The binder in this story covers a patch of its target made of one exposed strand edge, a neighboring helix, a few loops and the chain's C-terminal end. The target is adenylosuccinate synthetase from a member of the Bacillota, possibly a single domain of it; the enzyme works in the pathway that makes AMP. Every structure and every binding effect described here is a computed prediction, not a measurement.

Target sequence: MPGEYGVNTGRPRRVGYFDAVATKYGCKVQGATHVALTNIDVLSYLDEINVVVAYEYNGKVSTRFGNITELESAKPVIKSFKGWNIDITQISTYEDLPEKCKAYIEELENLIDTKIAIVSNGPNRKQIMYR

Starting minibinder, 77 residues: QPLRIVVVFTYDEDDEERDLRSARAIAEDLREYFGDRLRPSSRPYPVRTRFGHTRFFRFTADSDFDEDLDRLRRRRQ

Computed backbone of the complex, before any changes:
């Protein structure tokens, strides 16, 4: 991973991070052909949306999901996004999502190396978009 | 190859009830299309770190998945 992302330790969040390293690994071990990414609507008004894009093991950055011993001392490499400040809960077509939201989804798709075919912007069946 | 859709959440468990509603909604939509071809959801396979965790629900269907996903997308329209 390029060093442009760096370790970001200065902005604690109460909402859990999307861990792209763990997700990529989980998709591979489960044989996922596609991903359904949920809950994008809860990100809309956050000042910072933090994504773990790599781990740092003993000063070296890698996207490899390490063993238990390596993970105990790993540090996250974080990339931050901004919320899009638009209520997206009534948007029904992927193309109509805000550009910041689509950019976020595209970045996650690249990081997890698995096609994101379904996106949901709420917990209801009407809030499912096929991409 | 069978279609294997994994549900991934943007949050760690602050709202597990909402997460389950979202996964159920996706399951219901897929079952309407696939019927008996949709296998039951497997147990979540947690991949946890001290930064958060990812809860996975896996739906598997006998499918030519490119064609079936395209049909699902068009049906929604």
């Amino acid at each position: 991973m390029p060093g442009e992302y760096g370790v970001n330790t200065g902005r604690p969040r109460r909402v859990g991070y999307f861990d792209a390293v763990a997700t990529k690994y989980g998709c591979k071990v489960q044989g996922a052909t596609h991903v359904a990414l949920t809950n994008i609507d809860v990100l809309s008004y956050l000042d910072e949306i933090n994504v773990v894009v790599a781990y740092e093991y003993n000063g070296k950055v890698s996207t490899r999901f390490g063993n238990i011993t390596e993970l105990e001392s790993a540090k996250p490499v974080i990339k931050s996004f901004k919320g899009w400040n638009i209520d997206i809960t009534q948007i029904s077509t992927y193309e109509d999502l805000p550009e910041k939201c689509k950019a976020y989804i595209e970045e996650l798709e690249n990081l997890i190396d698995t096609k994101i075919a379904i996106v949901s912007n709420g917990p209801n069946r009407k809030q499912i978009m096929y991409r | 190859q069978p279609l294997r859709i994994v549900v991934v959440f943007t949050y760690d468990e602050d709202d597990e009830e909402r997460d389950l509603r979202s996964a159920r909604a996706i399951a219901e939509d897929l079952r309407e299309y696939f019927g008996d071809r949709l296998r039951p959801s497997s147990r979540p396979y947690p991949v946890r770190t001290r930064f958060g965790h990812t809860r996975f629900f896996r739906f598997t269907a006998d499918s030519d998945f490119d064609e079936d996903l395209d049909r699902l997308r068009r049906r929604r329209q």

In the starting model, the binder's first strand pairs with target strand H34–T38. Its first helix runs past target N39, P123 and R125, its second and third strands face the target helix around A22–Q30, and its second helix reaches target Y130. Each mutant below carries two mutations and is compared with the reference, the best design so far.

## L3→A + V6→T

Against the target, the L3→A + V6→T variant was predicted to perform on par with the reference, which stayed in place. Both positions are on strand 1. L3 had packed on target H34, while A3 only grazed T33. V6 had packed on target Q30 and A32; T6 hydrogen-bonded to Q30 instead and kept the backbone pairing with H34 and A36. That new polar contact may have offset some of the lost packing.

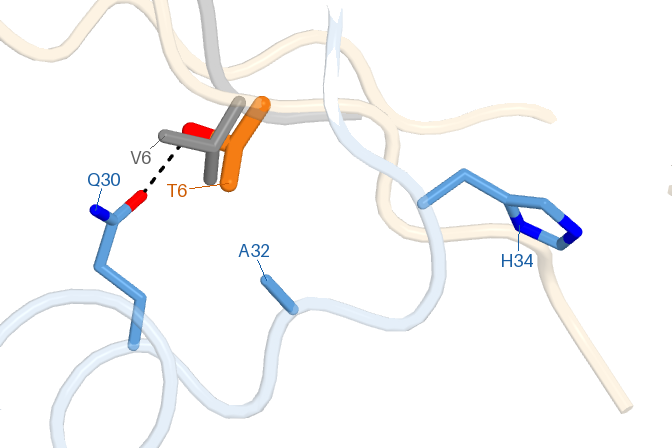
Close-up of V6→T beside target Q30, A32 and H34, with the old side chain gray, the new one orange and the target blue. Throughout, dashed lines are the polar contacts of just the one model drawn; only those that persist from model to model count as bonds in the text.

## V6→F + V8→H

Variant V6→F + V8→H behaved as a predicted equal of the reference, so nothing was carried forward. F6 kept V6's contacts with target Q30 and A32 and added C27, as a larger apolar side chain could. V8, also on strand 1, had packed on target F18, T23 and V35. H8 lost V35 but gained a hydrogen bond to T23. The backbone pairing of both residues held.

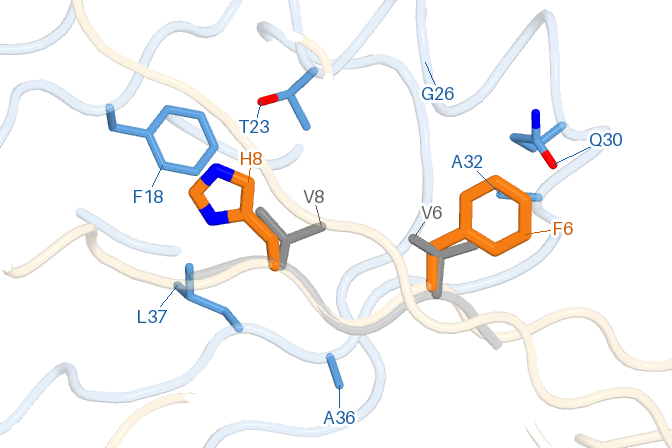
Close-up of V6→F and V8→H, with target F18, T23, Q30, A32 and A36 among the residues drawn.

## L3→Q + A25→V

The model said L3→Q + A25→V would leave the interface with the target intact, and the reference did not change. Q3 made only light contact with target T33 and H34, where L3 had packed on H34. On helix 1, A25 and its replacement V25 both packed on target R125. The slightly bulkier valine evidently fit there, though elsewhere R58 lost its hydrogen bond to the backbone of target Q30.

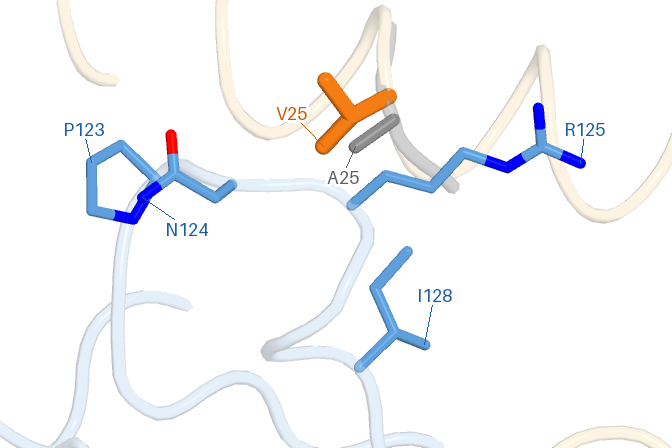
Close-up of A25→V near target P123, N124, R125 and I128.

## V6→S + L72→F

Against the target, the V6→S + L72→F variant was predicted to perform worse than the reference, and it was dropped. S6 hydrogen-bonded to target Q30 and kept its backbone pairing, but V6's packing on Q30 and A32 was gone. On helix 2, L72 had packed on target Y130, while F72 found no lasting contact. Lost apolar contact at both sites may explain the drop, but the pair cannot show which mutation mattered more.

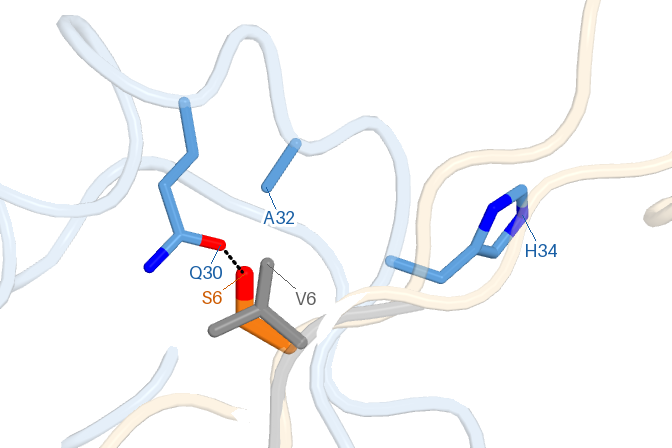
Close-up of V6→S beside target Q30, A32 and H34.

## R18→E + R58→M

Variant R18→E + R58→M behaved as a binder predicted to be equivalent to the reference, which was retained. On helix 1, R18 had formed a salt bridge with target D41, hydrogen-bonded to N39 and packed on P123. E18, now negative like D41, only skimmed N39 and P123. On strand 3, R58's hydrogen bond to the backbone of target Q30 gave way to packing by M58 on the same residue. That may have compensated in part, but the contacts do not fully explain the tie.

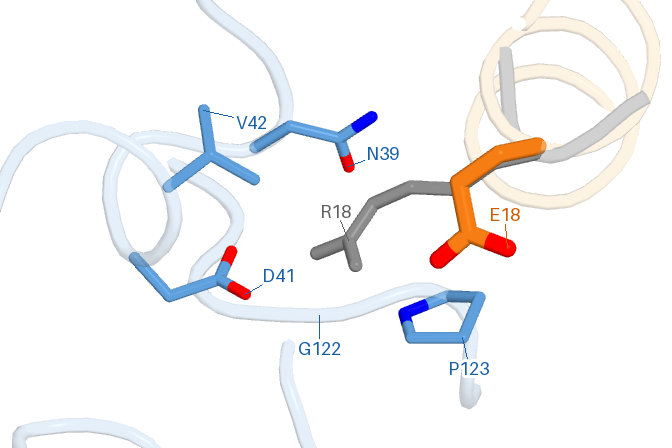
Close-up of R18→E near target N39, D41, V42, G122 and P123.

## R4→Q + Y11→W

The model said R4→Q + Y11→W would leave the interface with the target intact; the reference stood. Q4, on strand 1, kept all of R4's contacts: packing on target G31 and A32, and backbone hydrogen bonds with T33 and H34. In the loop after strand 1, Y11 had packed on target V15, L43 and L46, whereas W11 made only slight contact with R14 and V15. The unchanged contacts at position 4 may have helped steady the interface.

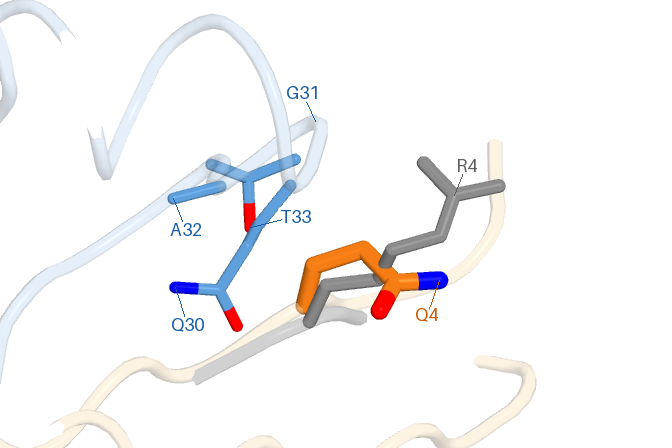
Close-up of R4→Q along target Q30, G31, A32 and T33.

## R21→Y + R73→W

Against the target, the R21→Y + R73→W variant was predicted to perform worse than the reference and was set aside. On helix 1, R21 had packed on target P123, which Y21 hardly met. On helix 2, R73 and W73 both packed on target Y130. Both mutations removed a positive charge, but the listed contacts do not account clearly for the loss, nor do they separate the two.

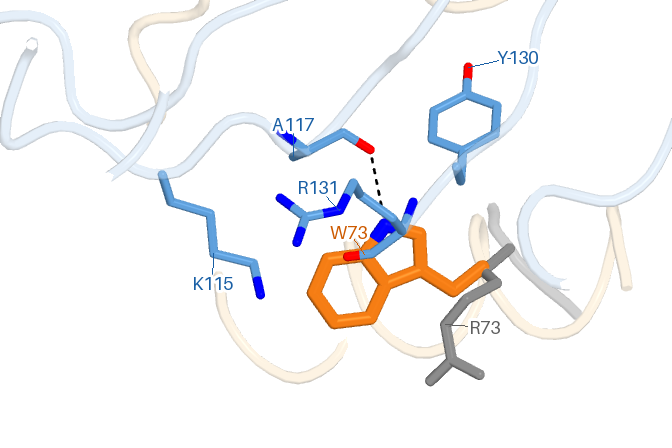
Close-up of R73→W near target K115, A117, Y130 and R131.

## D19→I + E28→K

Variant D19→I + E28→K behaved as a binder predicted to match the reference, and was not carried forward. On helix 1, D19 had hydrogen-bonded to target N39; the apolar I19 lost touch with the target. E28 had packed on target R125, and K28 still did, despite now sharing its positive charge. Lysine's long side chain may have preserved that packing. R73 also gained a hydrogen bond to the backbone of target R131.

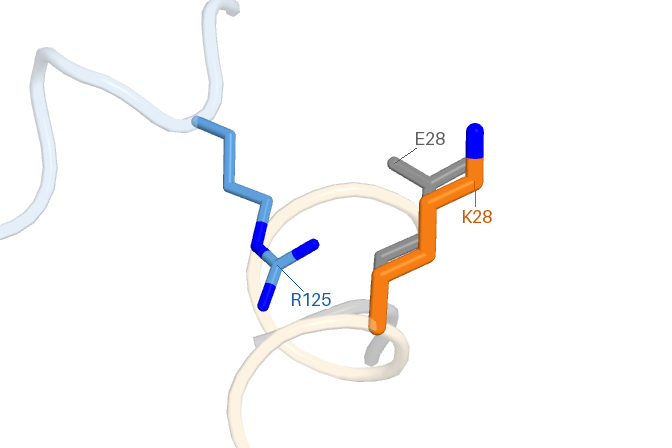
Close-up of E28→K against target R125.

## D12→A + R50→Q

The model said D12→A + R50→Q would leave the interface with the target intact, so the reference remained. Both residues are in loops. D12 had packed on target G16, and A12 had no steady contact. R50 had hydrogen-bonded to the backbone of target E72 and A74; Q50 did the same with L71 and A74. A polar side chain of either kind could apparently serve this stretch of backbone.

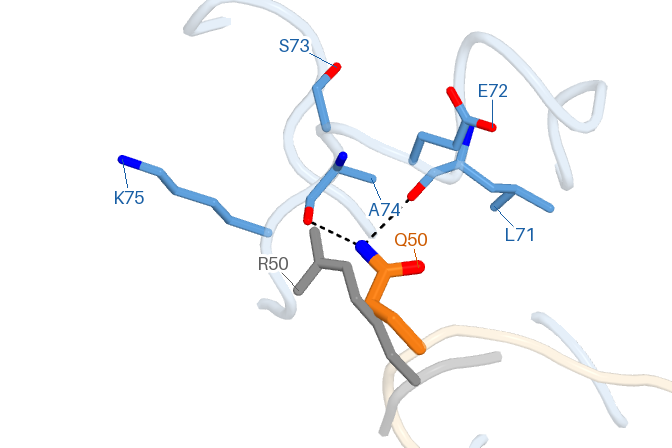
Close-up of R50→Q along target L71, E72, S73, A74 and K75.

## V6→L + R58→A

Against the target, the V6→L + R58→A variant was predicted to perform on par with the reference, which was kept. L6 held V6's packing on target Q30 and A32, reached C27 as well, and retained its backbone pairing. A58 was too short to keep R58's hydrogen bond to the backbone of Q30. The larger apolar side chain at position 6 may have balanced that loss.

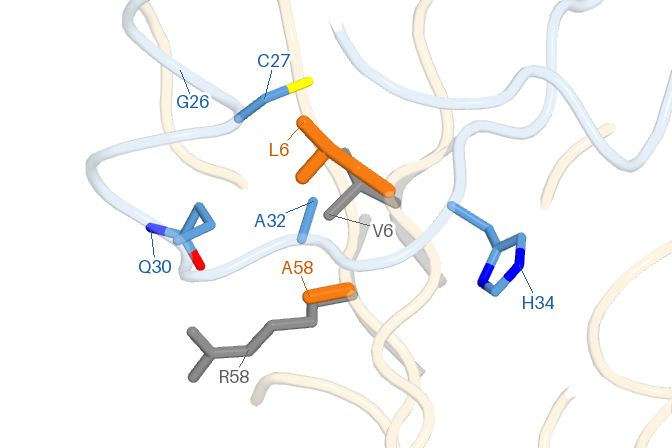
Close-up of V6→L and R58→A around target G26, C27, Q30, A32 and H34.

## R21→K + F51→S

Variant R21→K + F51→S behaved as a predicted equal of the reference, and the reference carried on. K21 packed on target P123 as R21 had, and added a hydrogen bond to N124. F51, in a loop, had packed on target Y55, A74, K75 and P76; the small, polar S51 gave that up and merely brushed Y17. The gain at position 21 may have covered part of the cost at 51.

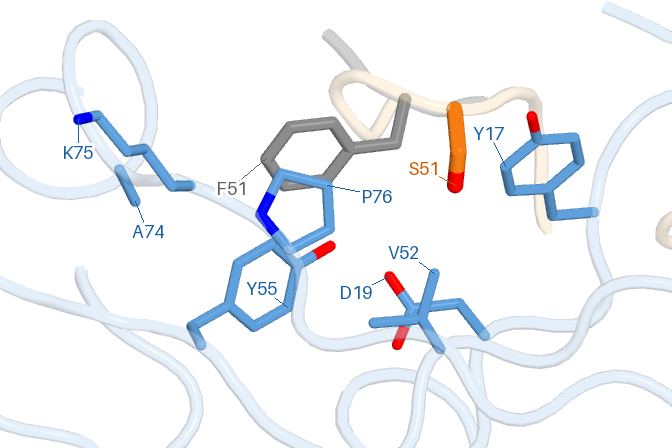
Close-up of F51→S, with target Y17, Y55, A74, K75 and P76 among the residues drawn.

## R4→K + L30→I

The model said R4→K + L30→I would leave the interface with the target intact, and the reference stayed. K4 lost R4's packing on target G31 and A32 and its backbone hydrogen bonds, keeping only a slight contact with T33. On helix 1, L30 had lightly touched target Y130, and I30 lightly touched I118 and Y130. The contacts alone would suggest a loss, so they do not explain the tie.

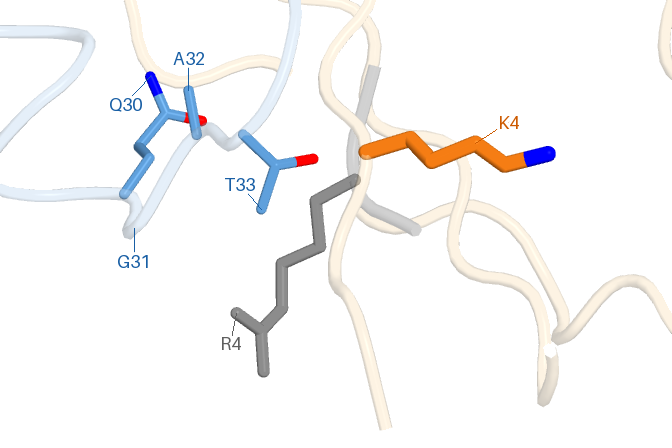
Close-up of R4→K near target Q30, G31, A32 and T33.

## Y45→L + F56→Y

Against the target, the Y45→L + F56→Y variant was predicted to perform on par with the reference, which was left unchanged. On strand 2, Y45 had packed on target V29 and Q30, but L45 only grazed Q30. On strand 3, F56 had packed on target T23, G26 and Q30, and Y56 kept G26 alone. Contact thinned at both positions, and nothing listed clearly makes up for it.

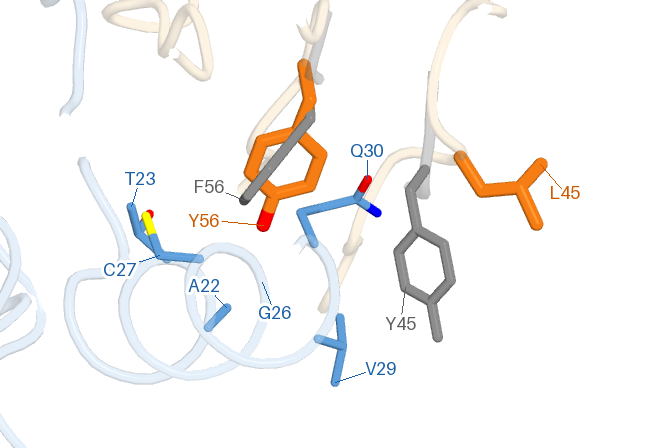
Close-up of Y45→L and F56→Y facing target T23, G26, V29 and Q30.

## D12→S + V47→I

Variant D12→S + V47→I behaved as an improved binder by prediction, and became the new reference. S12 made only faint contact with target R14 and G16, where D12 had packed on G16. On strand 2, I47 packed on the same target residues as V47: A22, Y25 and F65. Isoleucine's extra bulk may have filled this apolar site better, although the paired design does not isolate its effect.

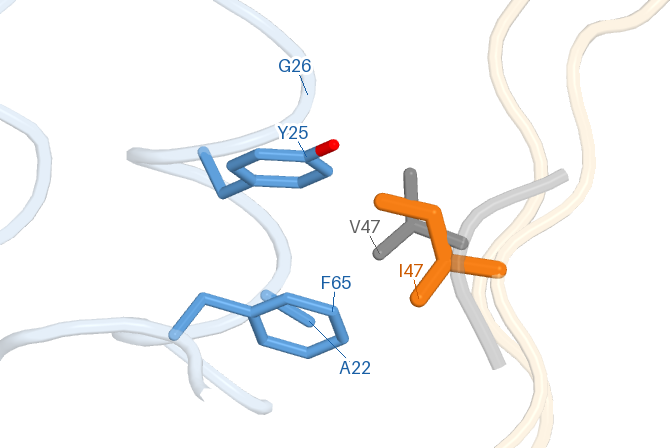
Close-up of V47→I against target A22, Y25, G26 and F65.

## V7→A + T10→A

The model said V7→A + T10→A would strengthen the interface with the target, and this mutant became the reference in turn. On strand 1, V7 and A7 alike only skimmed target A36 and T38. In the next loop, T10 had packed on target L37, N39, I40 and L43 and paired by backbone with T38; A10 packed on F18 instead. Neighboring Y11 gained packing on F18, a hydrogen bond to Y104 and backbone pairing with G16. The smaller side chain at position 10 may have made room for this shift.

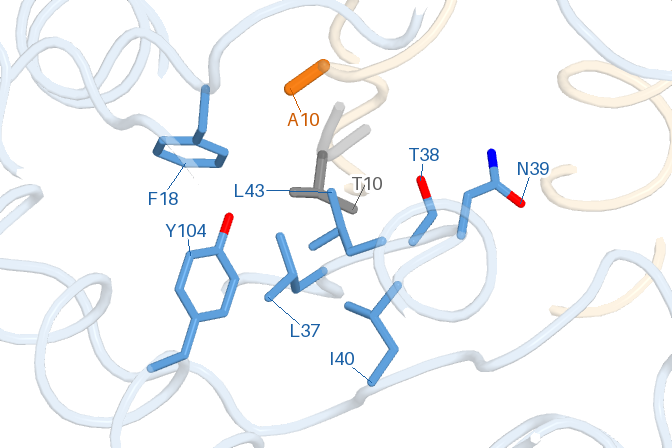
Close-up of T10→A, with target F18, L37, T38, N39 and Y104 among the residues drawn.

## I5→L + R50→L

Against the target, the I5→L + R50→L variant was predicted to perform worse than the reference, which was kept. On strand 1, L5 packed on target H34, V35, A36 and I118, where I5 had met only I118. L50 packed on target Y55, L71, A74, K75 and P76 but lost R50's hydrogen bonds to the backbone of L71, E72 and A74. Losing those polar contacts may have outweighed the added packing. Y11 also lost its bonds to G16 and Y104.

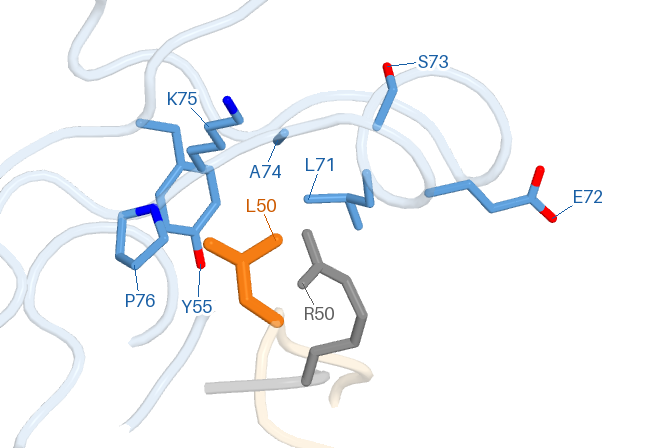
Close-up of R50→L near target Y55, L71, E72, A74 and P76.

## The final design

The overall best was the V7→A + T10→A mutant, which also carried D12→S and V47→I. It was predicted to be far better than the starting design, with a confidently modelled interface.

Final binder sequence: QPLRIVAVFAYSEDDEERDLRSARAIAEDLREYFGDRLRPSSRPYPIRTRFGHTRFFRFTADSDFDEDLDRLRRRRQ

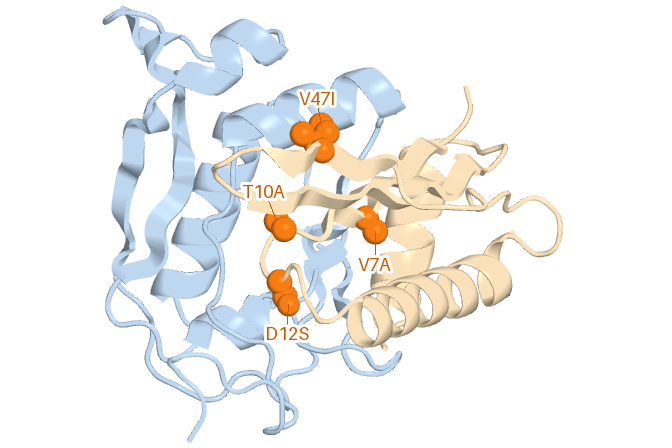
The whole final complex, with the target pale blue, the binder pale orange and the side chains that differ from the start shown as orange spheres.

## What this target wants from a binder

The predictions favor a first strand that pairs through its backbone with target H34, A36 and T38. Position 6 on that strand tolerated valine, threonine, leucine and phenylalanine; serine appeared only in a weaker pair, alongside L72→F. Position 47 suits a branched apolar side chain against A22, Y25 and F65, with isoleucine present in the first improvement. Alanine at position 10 came with the second, alongside a better-connected Y11.

Position 50 seems to want a polar side chain that can hydrogen-bond to the target backbone around L71–A74: arginine and glutamine both did so, while leucine came with a predicted loss. On the helices, R18 and D29 form salt bridges with target D41 and R125, yet R18→E was tolerated in its pair, so the first of these looks helpful rather than essential.

The combinations to avoid are V6→S with L72→F, R21→Y with R73→W, and I5→L with R50→L. Because each was tested only as a pair, the blame within them remains open.